Scientist: The target is the DRBM domain of Ribonuclease 3 2 from Nostoc sp.: NYKAALQEWTQAQFKVLPEYRVVEINQANRTQERFAAEVWLHGNKLGEGKGRSIKAAEQAAAKVAFLAITP

The starting nanobody, numbered sequentially along its chain: DVQLQASGGGSVQAGGSLRLSCVASQNISNFFLQGWYRQVPGSQRERVALIVFGKIFYAGSVEGRFTISRDNAKNSIYLQMNNLKPEDSAVYYCRAMSGYDYWGQGTQVTVSS

All structures and binding effects here come from computation, not measurement.

In the first round, are L50→S, F53→M, S98→F and G99→E edits I'd regret ordering?

Colleague: Probably; predicted binding gets worse. The binder's F53, in CDR2, lies against the target's F14, L41, H42, N44 and L46, while the other edited positions make little or no contact. Flexible methionine may cover that patch less well than a flat ring, but the variant can't be placed reliably and the blame can't be divided. The starting design remains the reference.

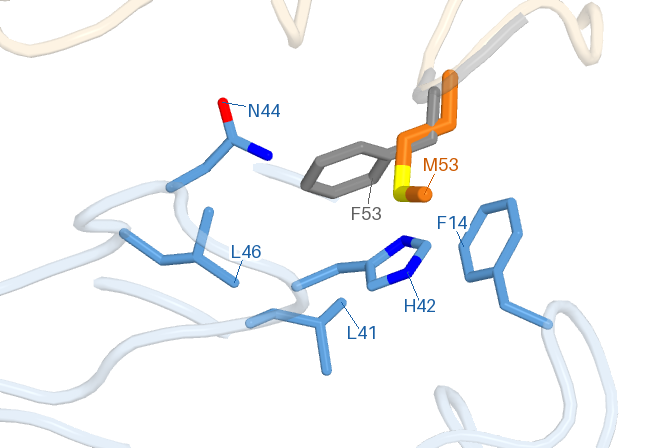
F53→M beside the target's F14, L41, H42, N44 and L46, with the old side chain gray, the new one orange and target residues blue. In every panel, a dashed line is a polar contact in that particular model; the description keeps to bonds found in a majority of the models.

Scientist: Give me a call on V52→T, F53→W, K55→Y and S98→R: keep, cut, or indifferent?

Colleague: Cut; modelled binding worsens sharply. In the reference, the binder's V52 touches the target's F14 and I69, and its K55 hydrogen-bonds to the target's Q13. Changing both while enlarging the ring at 53 could disrupt CDR2's fit, though no dependable pose emerges to show how.

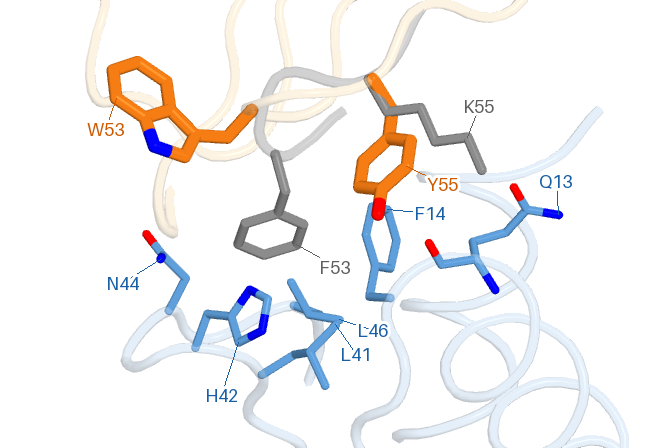
F53→W and K55→Y laid onto the reference pose, near the target's Q13, F14, L41, H42, N44 and L46.

Scientist: Suppose G54→D were present. Would this become a poorer binder?

Colleague: Yes, a poorer one by prediction. The binder's G54 has no steady contact, and the variant's placement is uncertain, so contacts don't explain it. Glycine allows backbone angles that other residues resist, and CDR2 may need those between F53 and K55.

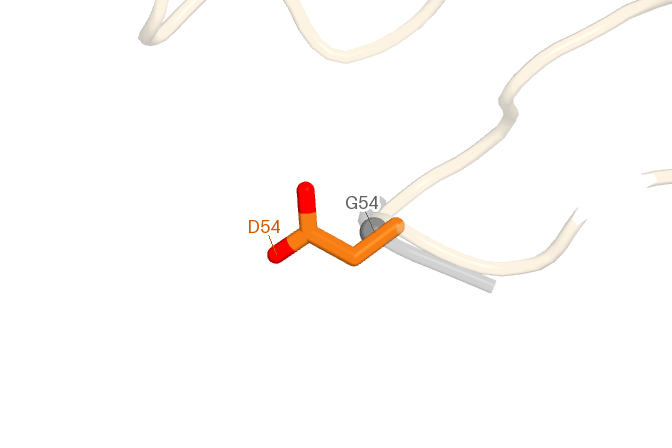
G54→D, with no target residue close enough to be drawn.

Scientist: Suppose someone swapped in L33→F and L50→T. Would that be an upgrade?

Colleague: Yes, a predicted upgrade, and the pair enters the reference. In CDR1, phenylalanine keeps leucine's contact with the target's I69, perhaps offering it a broader hydrophobic face. Threonine at 50 gives up a faint touch on that same isoleucine, and the binder's F57 trades the target's F14 for P71. Neither edit can be credited alone.

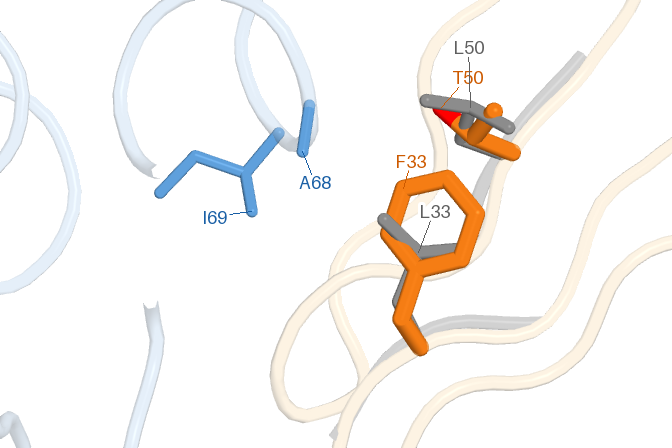
L33→F and L50→T near the target's A68 and I69.

Scientist: Would I regret ordering M97→R?

Colleague: Probably; computed binding gets much worse. The binder's M97, in CDR3, rests against the target's A68. Arginine loses that contact and hydrogen-bonds to the backbone of the target's L46. The bond may not repay the cost of bringing a charge onto a nonpolar surface.

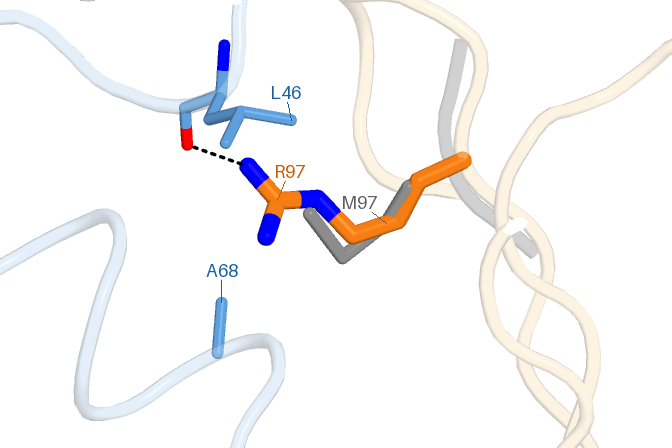
M97→R with the target's L46 and A68.

Scientist: What's your call on N30→R: keep, cut, or indifferent?

Colleague: Keep; predicted binding improves, so R30 joins the reference. Asparagine at this CDR1 position has no steady contact, while the longer arginine just grazes the target's N44. A polar rim can accommodate a charge that stays exposed to water, but so light a touch hardly explains the gain.

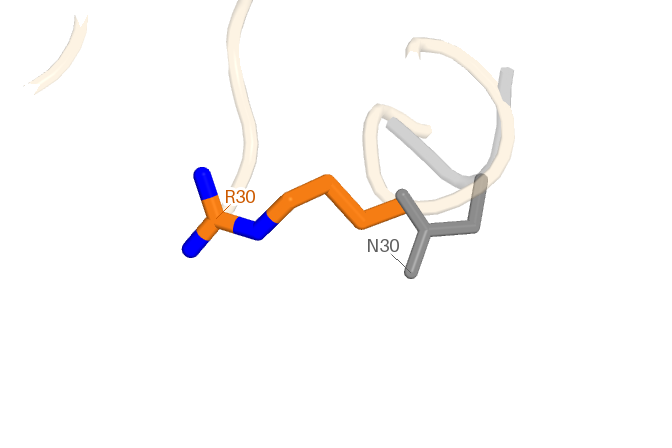
N30→R, with no target residue near enough to be drawn.

Scientist: With F32→Y and M97→R together, would the binder be poorer?

Colleague: No, it's expected to be about as good as before, and the reference stands. The binder's Y32 keeps phenylalanine's contacts with the target's N44 and L46 and adds I69. R97 again bonds to the target's L46 backbone, this time staying against A68. Given how arginine fared alone, tyrosine may be offsetting a penalty.

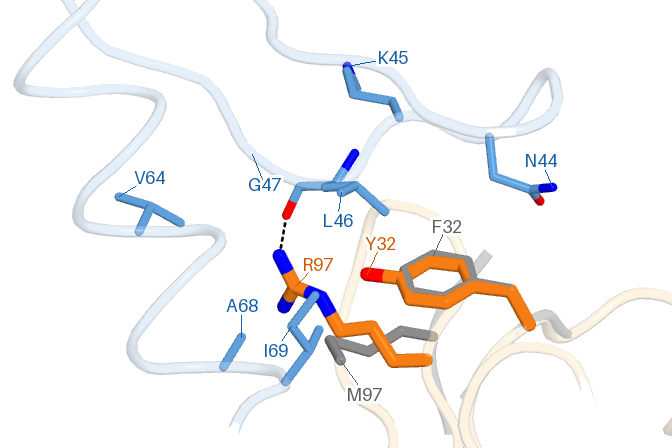
F32→Y and M97→R among the target's N44, K45, L46, A68 and I69.

Scientist: Would swapping in F32→W and M97→A be an upgrade?

Colleague: No, a large downgrade in the prediction, with no trustworthy pose. Tryptophan may be too bulky where the binder's F32 meets the target's N44 and L46, and alanine may be too short to replace methionine against the target's A68. Either could be responsible.

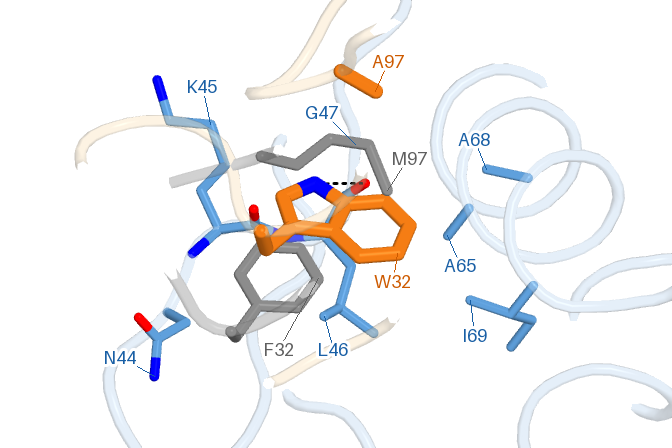
F32→W and M97→A near the target's N44, K45, L46, A68 and I69.

Scientist: Are F32→L and R95→H edits I'd regret ordering?

Colleague: Probably; modelled binding falls steeply. Leucine removes the binder's ring from the target's N44 and L46, and histidine shortens a CDR3 side chain that only brushes the target's A68. The variant has no convincing placement, so lost ring contact and lost reach both remain guesses.

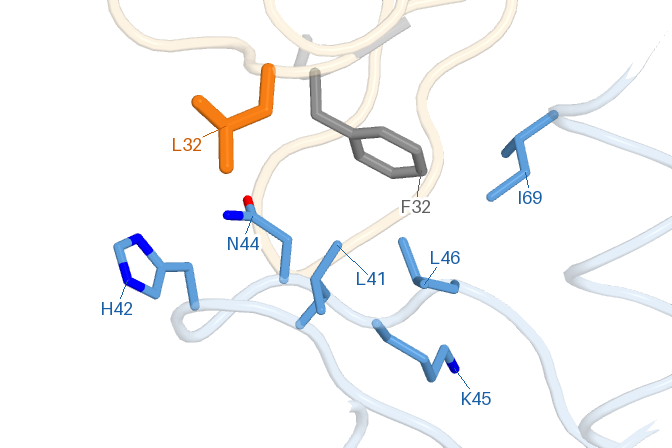
F32→L beside the target's L41, H42, N44, K45, L46 and I69.

Scientist: Give me a call on M97→R by itself, now that the reference carries R30.

Colleague: Cut; predicted binding worsens greatly. Arginine bonds to the target's L46 backbone and retains the A68 contact, and the binder's F32 even gains the target's I69. So losing A68 can't be the whole reason for the earlier drop, and an awkwardly placed charge remains plausible. This variant differs from the neutral F32→Y and M97→R pair only at 32, which points to tyrosine as the compensating edit.

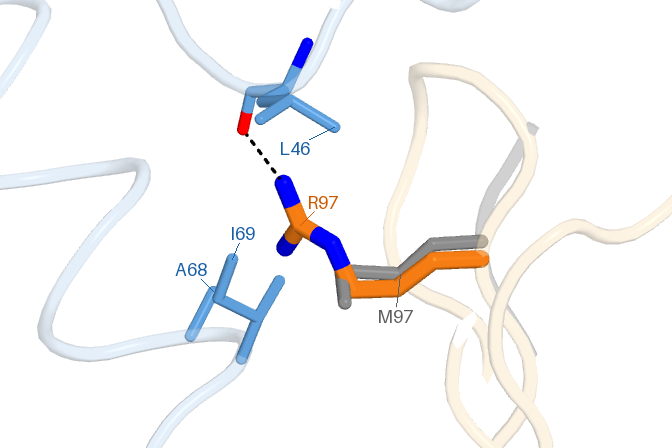
M97→R with the target's L46, A68 and I69.

Scientist: Suppose F32→Y, Q34→H, S98→N and Y100→D were present. Would this become a poorer binder?

Colleague: No, a better one as computed, and all four go into the reference. The binder's Y32 stays against the target's N44 and L46 and now hydrogen-bonds to the backbone of K45, something phenylalanine's ring can't do without a hydroxyl. Binder positions 34, 98 and 100 have no steady contact before or after. Tyrosine is the likeliest contributor, though the others could help indirectly.

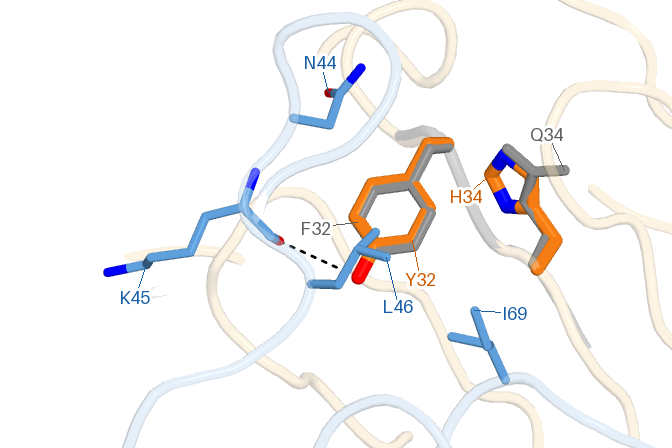
F32→Y and Q34→H near the target's N44, K45, L46 and I69.

Scientist: If someone swapped in R95→G, would that be an upgrade?

Colleague: No, a severe predicted downgrade. In the current reference, the binder's R95 lies against the target's A68 and hydrogen-bonds to its backbone. Glycine does neither. The binder's framework residue R47 also loses the target's P71, and its K55 loses the target's F14, suggesting that R95 steadies the wider interface.

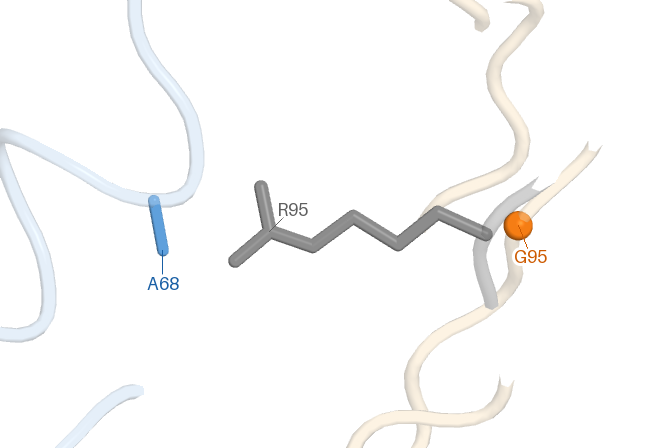
R95→G beside the target's A68.

Scientist: Would I regret ordering F33→M, V52→M, F53→H and K55→N?

Colleague: Probably; expected binding gets far worse, and no reliable pose is found. In the reference, the binder's F33 covers the target's I69, and V52 now meets the target's W9 and F14. The methionines make both positions more flexible, histidine brings polarity to F53's largely hydrophobic patch, and asparagine may not reach the target's Q13 as lysine does. Their effects can't be separated here.

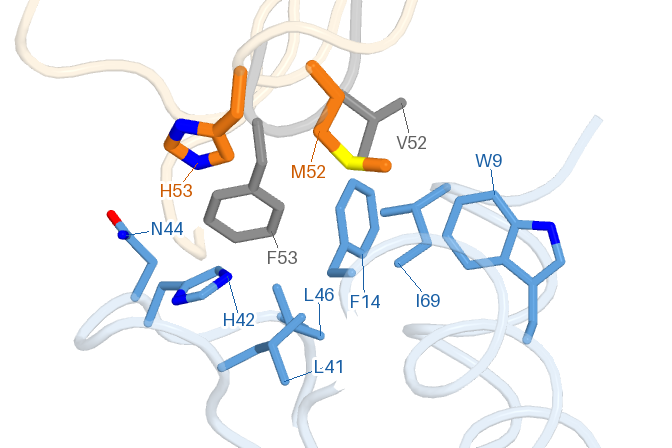
F53→H and V52→M laid onto the reference pose, near the target's W9, F14, L41, H42, N44, L46 and I69.

Scientist: And F33→M alone: keep, cut, or indifferent?

Colleague: Cut; modelled binding drops heavily. Methionine leaves the target's I69 and only skims A68, while the binder's V52 loses the target's W9. Leucine and phenylalanine both reach I69, so being hydrophobic isn't enough. The position seems to need a broader, less flexible shape.

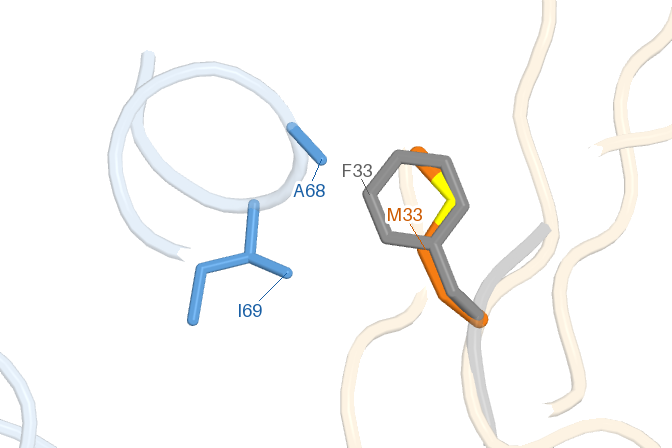
F33→M with the target's A68 and I69.

Scientist: Would G99→L make this a poorer binder?

Colleague: Yes, a much poorer one in the prediction. The binder's G99, in CDR3, just grazes the target's K45. Leucine makes fuller contact there, but the pose shifts. The binder's Y32 loses its bond to the target's K45 backbone, V52 loses the target's W9, and F57 loses the target's P71. The added bulk appears to buy a local contact at the expense of the overall fit.

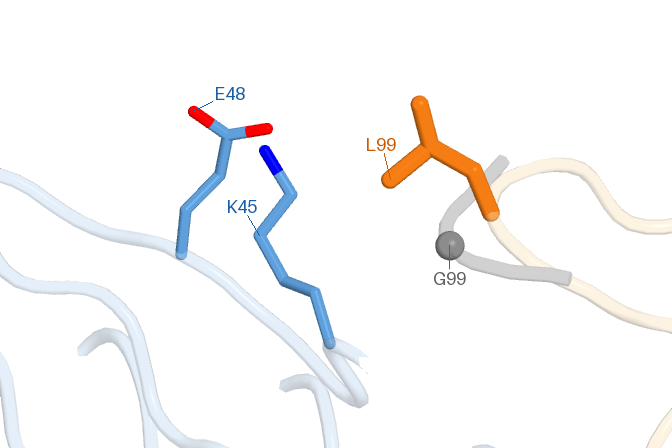
G99→L near the target's K45 and E48.

Scientist: Suppose someone swapped in Y32→F and R95→L. Is that an upgrade?

Colleague: No, a computed downgrade. The binder's F32 keeps the target's N44 and L46 and picks up I69, but can't bond to the K45 backbone. L95 has no steady contact, so the bond to the target's A68 goes too, and the binder's V52 loses the target's W9. Nonpolar side chains seem unable to replace these backbone bonds, though each edit's share is unclear.

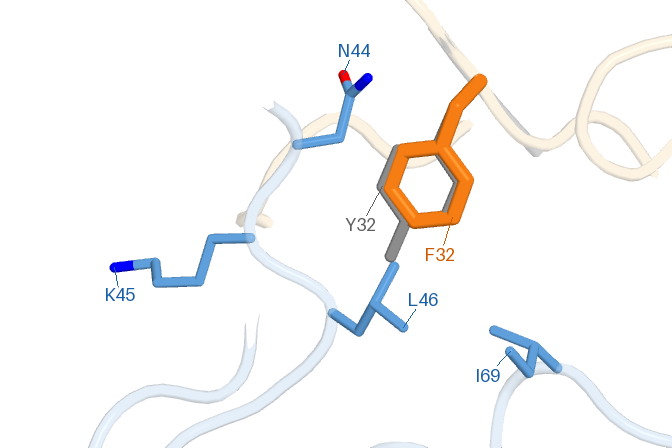
Y32→F beside the target's N44, K45, L46 and I69.

Scientist: Are Y32→E, V52→F, F53→V and F57→S edits I'd regret ordering?

Colleague: Probably; predicted binding is far worse. The binder loses its rings at 32, 53 and 57, the last of which lies against the target's W9, Q13 and P71. A new ring at 52 may crowd the target's W9 and F14 rather than make up for them. With no credible pose, that is only inference.

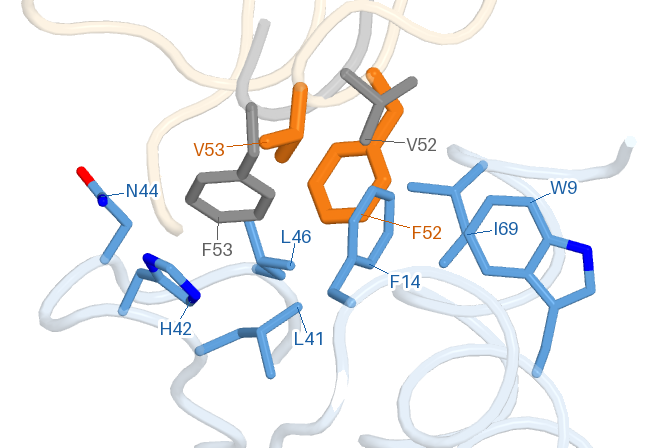
V52→F and F53→V near the target's W9, F14, L41, H42, N44, L46 and I69.

Scientist: Give me a call on F33→I and F57→K: keep, cut, or indifferent?

Colleague: Cut; computed binding worsens markedly, and the variant's placement is unresolved. Isoleucine branches near the backbone and may miss the target's I69. Lysine replaces a flat face against the target's W9 and P71 with a flexible, charged chain. Either or both could do the damage.

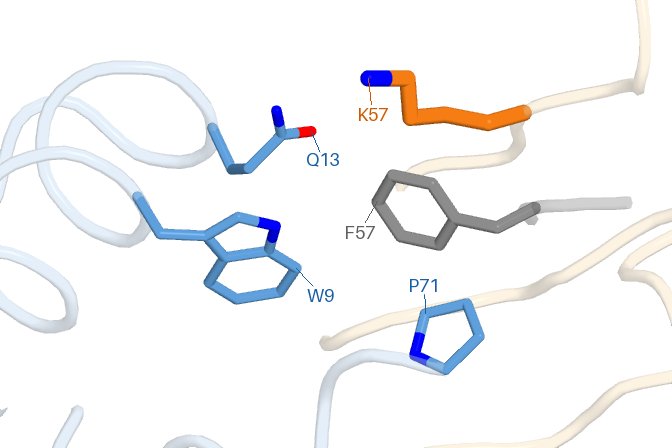
F57→K with the target's W9, Q13 and P71.

Scientist: Which design is best overall?

Colleague: The reference carrying N30→R, F32→Y, L33→F, Q34→H, L50→T, S98→N and Y100→D. It is predicted to bind far better than the start, with moderate confidence in its interface.

Its sequence is: DVQLQASGGGSVQAGGSLRLSCVASQNISRFYFHGWYRQVPGSQRERVATIVFGKIFYAGSVEGRFTISRDNAKNSIYLQMNNLKPEDSAVYYCRAMNGDDYWGQGTQVTVSS

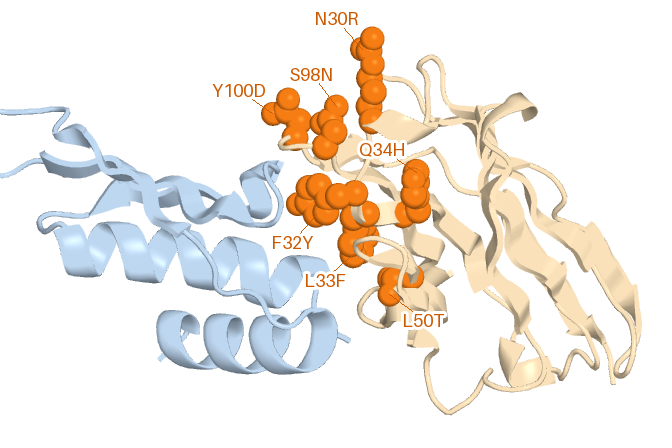
The whole final complex, with the target pale blue, the binder pale orange and side chains that differ from the start as orange spheres.

Scientist: So what does this target want from a binder?

Colleague: The predictions favor aromatic rings over its hydrophobic patches, supported by hydrogen bonds to its backbone. In CDR1, that means tyrosine at 32 for the target's N44, K45 and L46, and phenylalanine at 33 for its I69. Arginine at 30 helps at the rim, for unclear reasons.

In CDR2, they favor keeping compact V52 against the target's W9 and F14, F53 across its F14, L41, H42, N44 and L46, long polar K55 reaching its Q13, and F57 against its W9 and P71. Those binder residues changed only in groups, so their individual importance is less certain.

In CDR3, they favor arginine at 95 to bond with the target's A68 backbone, and nonpolar methionine at 97 against the same alanine. The binder's framework R47 adds a bond to the target's T70 backbone.

They argue against stripping out the binder's rings, putting methionine at 33 or arginine at 97, shortening R95, and replacing the glycines at 54 and 99 with aspartate and leucine respectively. A new contact is worth little in these models if it disturbs the ones already there.